A tyrosine on a β-strand of the target, an inclusion body protein from Xanthomonadaceae, lay at the centre of the binding site, with a tryptophan and an arginine close by. A minibinder of 70 residues was mutated against this surface, each new design being made from, and compared with, the best so far, termed the reference. All structures and all effects on binding were computed rather than measured.

The target sequence was: MNHPQNPDPRSLEAIINVEVDVWRVKDSPDLVGNTPTGHYKFILDRDVVHVDAPGVPTRINYRLTKDAIARGFSFTAAFTNDYKFQLRGPYLEGSTPGAAGEDRYDTIWFLHSNTHASLISVSLQVRDSQVPDRTVAYDPQITNTPGD

The starting binder, which served as the first reference, was: MKIEEFIERLREELEELGRPDVSVSVDGNLIILRYGGTKIVHPYDVDSLDEERLDRIIEDVRAFFEYFLR

Structure prediction before any mutation:
């Protein structure tokens, strides 16, 4: 089988990086939580990613900050309402060995095709190593403007 | 279909794609595919294991390798 649609490296120039910081509210008396249970504060470079690169996929990275990693946070999954099928992924990368042998990932990324206008909620799922059975999630959004 | 049958179908599709090097496992309600240091994660429930879900997972794998083959 040939690969007639292999991306040209220059056609993959569209990359959006979002840094994701996470704090435990209990450790920071001045923080007000922004997760459903109020236990965490997520701080992102941007809560809404806008994709407007026509004709090429855009790689969207959500990356935990070094401080968030040091605080014991890692990505476990992402859920989306990608109803227009704009996304491929989630892909988790940047693993390090965790306690009890689990991998701790610091990056979730997606490829966005930008073929149909949509608004996507992305629920980033995070593990807190101090309370590993707690649900920790935050829901940034992705919008896009496809070409005419 | 049941999770065990779905996983077997998924492995067969990966082999047909030329990617038997992508491992498949289940962790709770998550279907996990691994290649090198990358993990692809798909949540499931018993009512969501159908051909559409299988196709979506396979397309995520295809897109991943097409992105890296340049």
């Amino acid at each position: 089988m040939n690969h007639p649609q292999n991306p040209d490296p220059r056609s993959l120039e569209a990359i959006i990086n979002v840094e994701v910081d996470v704090w435990r509210v209990k450790d920071s008396p001045d923080l007000v939580g922004n997760t459903p249970t109020g236990h965490y504060k997520f701080i992102l470079d941007r809560d809404v990613v806008h994709v407007d690169a026509p004709g090429v996929p855009t790689r969207i990275n959500y990356r935990l900050t070094k401080d968030a990693i040091a605080r014991g946070f890692s990505f476990t999954a992402a859920f989306t309402n990608d109803y227009k099928f704009q996304l491929r992924g989630p892909y988790l990368e940047g693993s390090t060995p965790g306690a009890a042998g689990e991998d701790r990932y610091d990056t979730i990324w997606f490829l966005h095709s930008n073929t149909h206008a949509s608004l996507i909620s992305v629920s980033l799922q995070v593990r807190d190593s101090q309370v590993p059975d707690r649900t920790v999630a935050y829901d940034p959004q992705i919008t896009n403007t496809p070409g005419d | 279909m049941k999770i065990e049958e779905f996983i077997e179908r998924l492995r067969e599709e990966l082999e047909e794609l030329g990617r038997p090097d992508v491992s498949v496992s289940v962790d709770g309600n998550l279907i996990i595919l691994r290649y090198g240091g990358t993990k692809i994660v798909h949540p499931y429930d018993v009512d969501s294991l159908d051909e559409e879900r299988l196709d979506r997972i396979i397309e995520d794998v295809r897109a991943f390798f097409e992105y890296f083959l340049r």

In the starting model, the binder's third strand paired with the target through a backbone hydrogen bond from its Lys39 to target Leu92. Its second helix covered the central tyrosine, Tyr91, together with Arg88 and Trp109 of the target.

The design carrying E59F, Y67Q and R70L showed a large predicted loss in affinity. On the helix, binder Tyr67 had rested against target Arg59, Trp109 and Leu111, whereas binder Glu59 and Arg70 only grazed the target. The mutant could not be placed reliably. Removal of the aromatic ring was a plausible cause, though it was not tested alone.

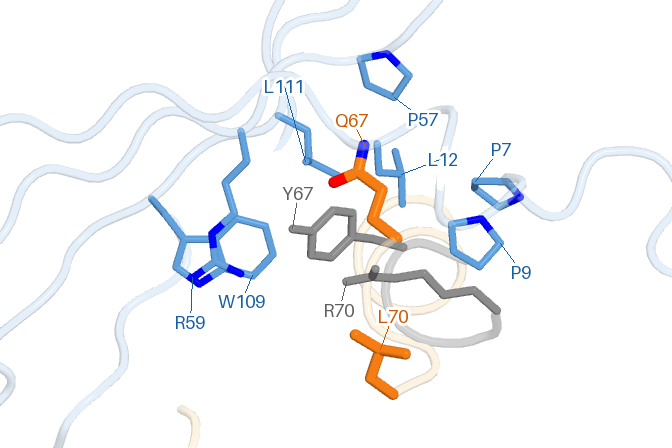
Mutations Y67Q and R70L are shown near target Pro9, Arg59, Trp109 and Leu111, with old side chains gray, new ones orange and target residues blue. Dashes in these pictures mark polar contacts in a single prediction; only those that persist from model to model count as bonds in the text.

With T38H and D60P applied, predicted binding was greatly reduced. Binder Thr38 had hydrogen-bonded to target Glu93, while Asp60 had formed a salt bridge with target Arg88 and hydrogen bonds with Gly89 and Tyr91. No dependable complex emerged, perhaps because proline both lacks a polar side chain and distorts helices.

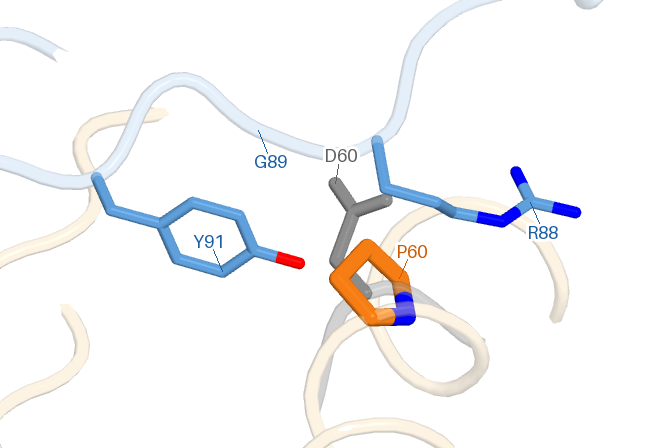
Mutation D60P is shown beside target Arg88, Gly89 and Tyr91.

E59S with F64L was predicted to improve binding. Binder Ser59 made a hydrogen bond to target Arg88, which the glutamate had scarcely reached, and Leu64 kept the phenylalanine's contacts with target Tyr91 and Trp109. Binder Thr38 also came to lie against Tyr91. Target Arg88 lost its salt bridge to binder Asp60 but was relieved of the nearby positive charge of binder Arg56. Either mutation could have supplied the gain, and both were carried into the new reference.

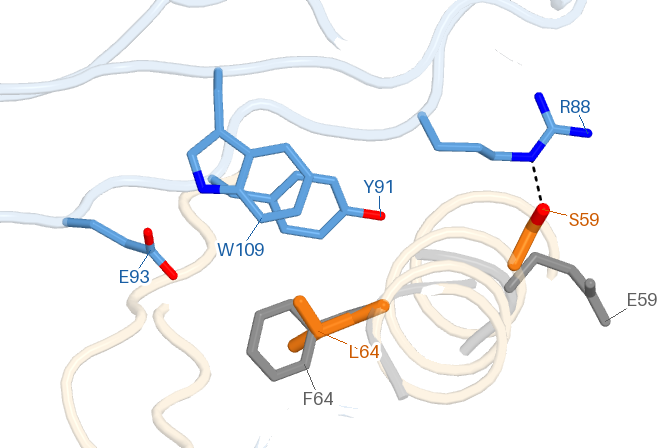
Mutations F64L and E59S appear with target Arg88, Tyr91 and Trp109.

For modelled binding, the combination of D60L, L69E and R70Q was strongly detrimental, leaving no credible binding mode. Binder residues 69 and 70 had no lasting contact with the target, so suspicion fell on position 60, where leucine could not reproduce the side-chain hydrogen bond to the backbone of target Gly89.

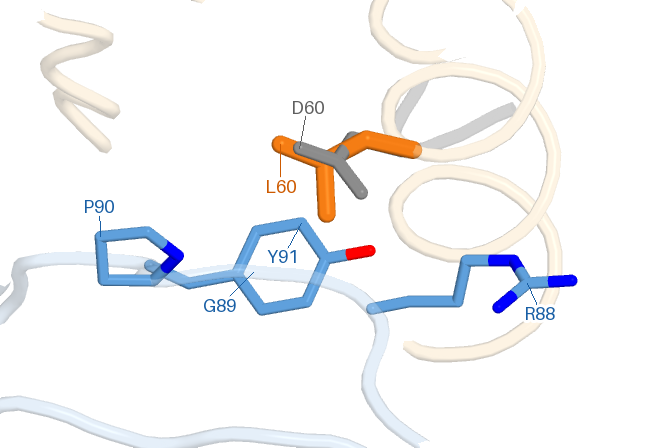
Mutation D60L is drawn against target Arg88, Gly89, Pro90 and Tyr91.

The T38V and V46P design gave essentially no change in computed affinity and was not retained. Binder Val38, similar in shape to threonine, still lay against target Tyr91 and Glu93 without the hydrogen bond, suggesting that this bond was dispensable. Pro46, in a binder loop, stayed clear of the target. The binder shifted somewhat, and its Asp60 no longer leaned on target Arg88.

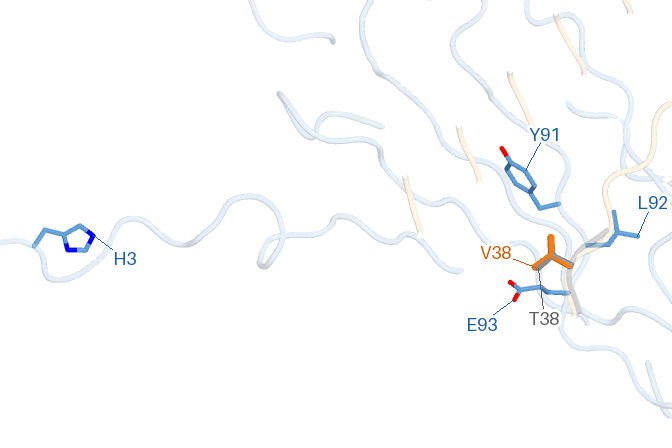
Mutation T38V is shown with target Tyr91, Leu92 and Glu93.

Once H42S, D60V and F68M were introduced, binding was expected to be much weaker. The binder adopted a different pose, in which its Val60 met target Val56, its Ser42 brushed target Ser11 and Leu12, and residue 68 had left target Trp109. Loss of the polar anchor at position 60 may have contributed to the displacement.

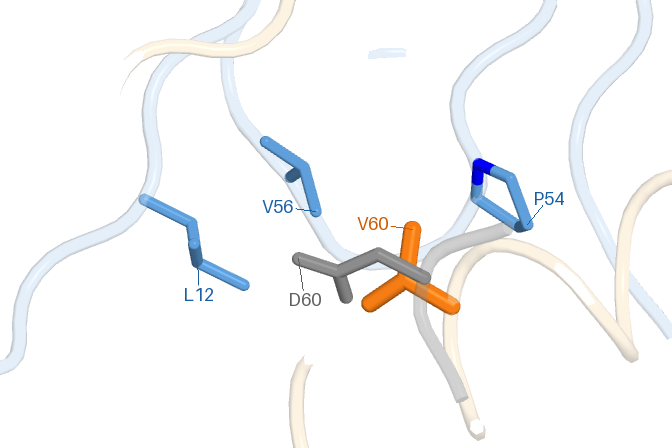
Mutation D60V appears with target Leu12, Pro54 and Val56.

Y35R with E66K severely impaired predicted binding. Binder Tyr35, on the second strand, had made no stable target contact, and Glu66 had only skimmed target Gln5; neither replacement engaged the target. The pose nevertheless moved, and binder Arg34 lost a hydrogen bond to target Tyr105, which pointed to an indirect effect.

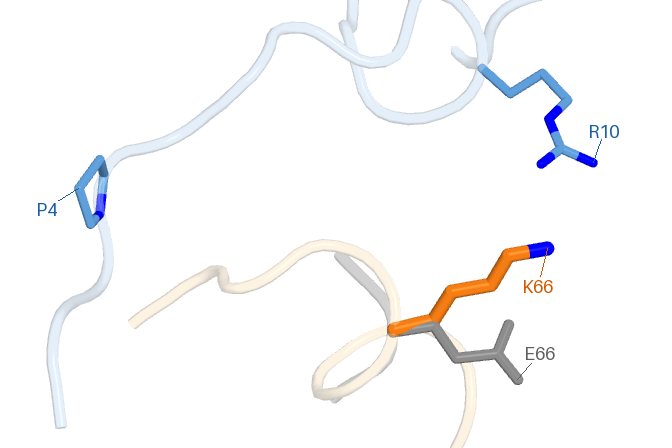
Mutation E66K is shown with target Pro4 and Arg10.

Together, Y35A, G36E and L69R were detrimental to computed binding. None of these binder positions held the target before or after. The bond from binder Arg34 to target Tyr105 was again lost, as was the packing of binder Asp60 against target Gly89, possibly because the second strand and its adjoining loop were disturbed.

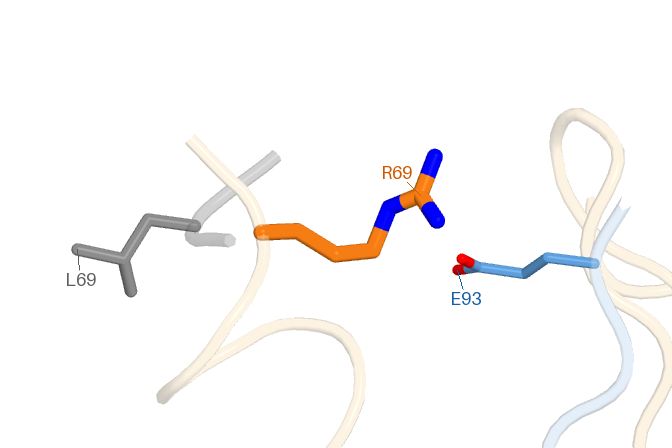
Mutation L69R is drawn with target Glu93.

The design combining S59N, A63S and F65Y suffered a large drop in predicted affinity, and its position on the target was uncertain. Binder Ser59 and Ala63 had both engaged target Arg88, by a hydrogen bond and by packing respectively, whereas Phe65 had no steady partner there. A longer side chain at 59 or a more polar one at 63 may have spoiled the fit around the arginine.

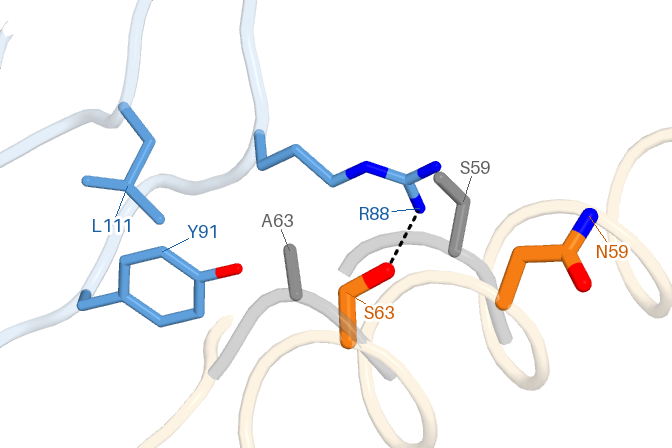
Mutations A63S and S59N appear with target Arg88, Tyr91 and Leu111.

With T38H and F68Y in place, modelled binding fell sharply and no trustworthy pose remained. Binder Thr38 had sat against target Tyr91 and Glu93, and Phe68 against target Trp109. Since valine had been tolerated at 38, the histidine ring may have been too bulky, although the added hydroxyl at 68 could also have been responsible.

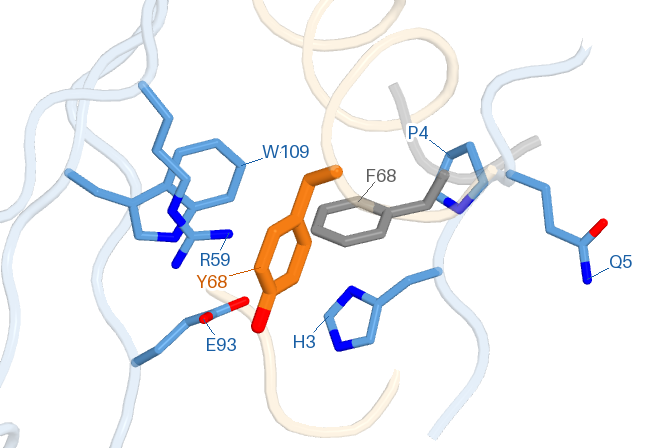
Mutation F68Y is shown near target Arg59, Glu93 and Trp109.

D60G with F65W was predicted to weaken binding greatly, and the complex was poorly defined. Glycine removed the binder side chain that had bonded to target Gly89, and it also tends to destabilise helices. The share due to the larger ring at binder position 65, previously outside the interface, could not be separated.

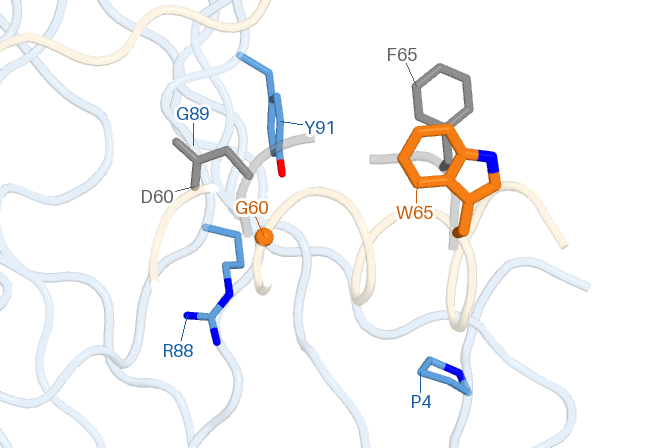
Mutations D60G and F65W are drawn with target Pro4, Arg88, Gly89 and Tyr91.

For expected affinity, L64M with L69F was unfavourable. Binder Met64 still touched target Tyr91 but had lost Trp109, while Phe69 made only a glancing approach to target Glu93. Leucine and phenylalanine at 64 had each spanned both aromatic rings, so this bridging appeared to matter.

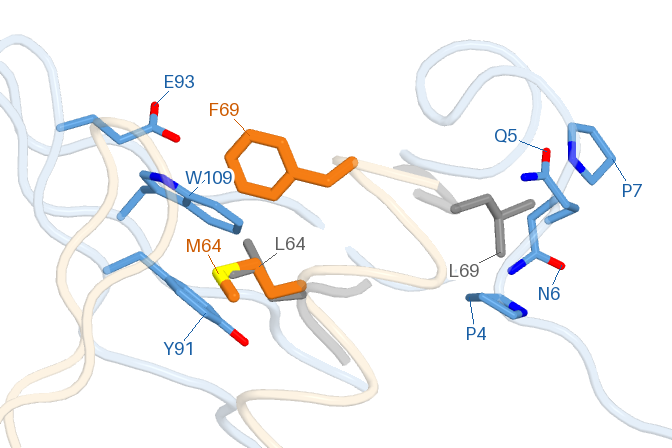
Mutations L64M and L69F appear with target Tyr91, Glu93 and Trp109.

The F65R, F68W and R70L design showed a large loss in computed affinity. Binder Trp68 reached target Arg59 as well as Trp109, Leu70 met target Arg10, and Ser59 settled against target Arg88, while binder Arg65 stayed off the interface. These added contacts did not explain the result.

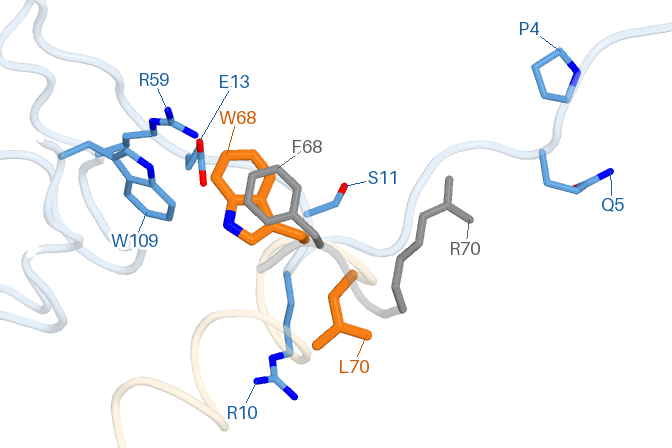
Mutations F68W and R70L are shown with target Arg10, Arg59 and Trp109.

With T38F, V41E and D60H applied, predicted binding was far weaker, and no convincing arrangement was found. Binder Val41 had occupied a nonpolar patch formed by target Ala77 and Leu92, probably a poor setting for a carboxylate. The rings introduced at binder positions 38 and 60 may also have crowded target Tyr91.

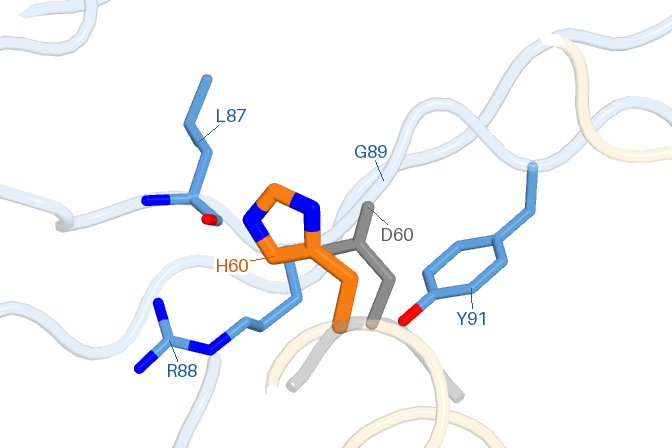
Mutation D60H is drawn beside target Leu87, Arg88, Gly89 and Tyr91.

D45T, D60S and R70Q together improved predicted binding. Binder Ser60 preserved the hydrogen bond to the backbone of target Gly89 and its own backbone bond to Tyr91, and it now nestled against that tyrosine. Binder His42 gained a hydrogen bond to the Gly89 backbone and Leu30 reached target Phe79, although Arg56 lost its salt bridge to target Asp82. Because binder Thr45 and Gln70 made no persistent contact, closer seating allowed by the small, neutral serine was a likely but unproven explanation. All three mutations entered the reference.

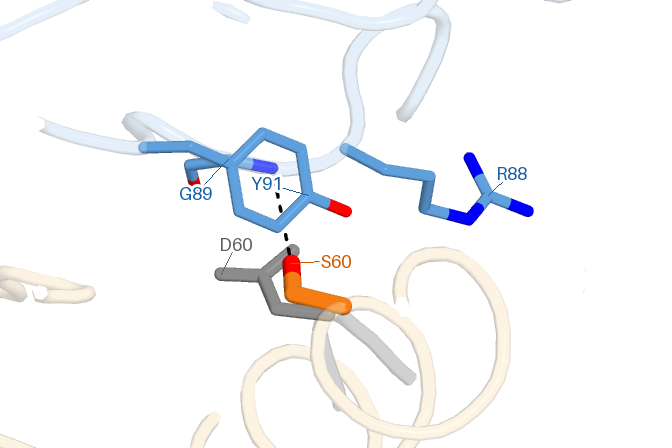
Mutation D60S is shown with target Arg88, Gly89 and Tyr91.

In the calculations, H42E with R56E was highly detrimental to binding and gave no reliable complex. Binder His42 had bonded to the backbone of target Gly89, and Arg56 to that of target Asp82 while lying against Phe85. Glutamate side chains cannot ordinarily donate hydrogen bonds, and the one at 56 may also have been repelled by Asp82.

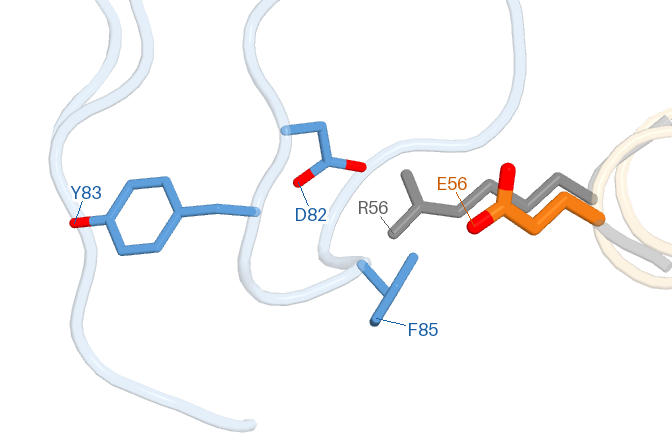
Mutation R56E appears with target Asp82, Tyr83 and Phe85.

The design bearing S59Y, A63Y and L69T showed a steep predicted loss in affinity and could not be positioned with confidence. Binder Ser59 had fitted against target Phe85 and Arg88, and Ala63 against the same arginine, whereas Leu69 lay outside the interface. Tyrosines were probably too large for this close approach of the helix.

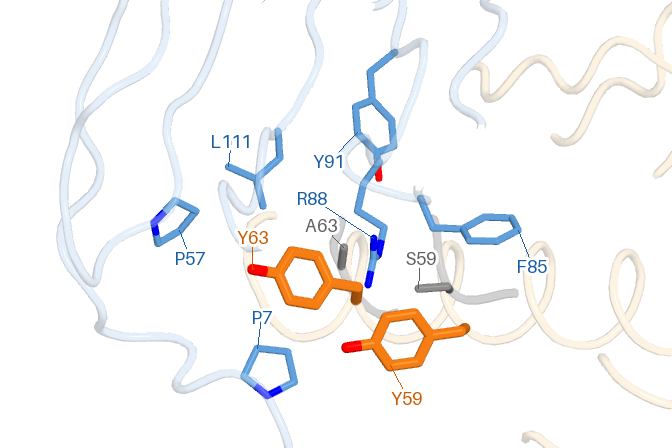
Mutations A63Y and S59Y are drawn with target Phe85, Arg88, Tyr91 and Leu111.

The best design overall carried D45T, E59S, D60S, F64L and R70Q. It had a confidently modelled interface and was predicted to bind better than the starting binder.

Its sequence was: MKIEEFIERLREELEELGRPDVSVSVDGNLIILRYGGTKIVHPYTVDSLDEERLDRIISSVRALFEYFLQ

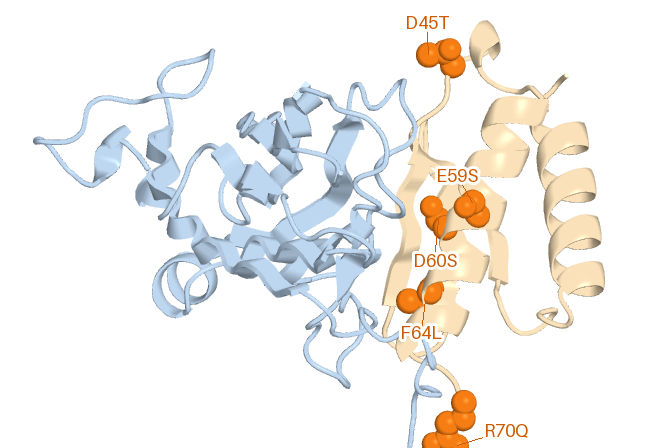
The whole final complex is shown with the target pale blue, the binder pale orange and the side chains that differ from the start as orange spheres.

Taken together, the predictions favoured a binder that paired one strand with target Leu92 and laid a helix closely across Arg88, Tyr91 and Trp109. Along the binder strand, this meant a compact threonine or valine at 38, the backbone bond at 39, nonpolar residues at 40, 41 and 43, and a hydrogen-bonding histidine at 42. On the neighbouring strand, binder Leu30 covered target Phe79, and Arg34 engaged target Asp103 and Tyr105. Along the helix, the models preferred arginine at 56, small polar serines at 59 and 60, alanine at 63, a leucine at 64 spanning target Tyr91 and Trp109, and tyrosine and phenylalanine at 67 and 68 against that tryptophan.

The predictions disfavoured rings at binder positions 38, 59 and 63, acidic residues at 41, 42 and 56, and glycine, proline, hydrophobic or bulky residues at 60. Designs that replaced Phe68 also fared poorly, as did those replacing Tyr35 or Phe65, although these two made no steady target contact. Because every mutation was tested alongside others, each of these preferences remained an inference.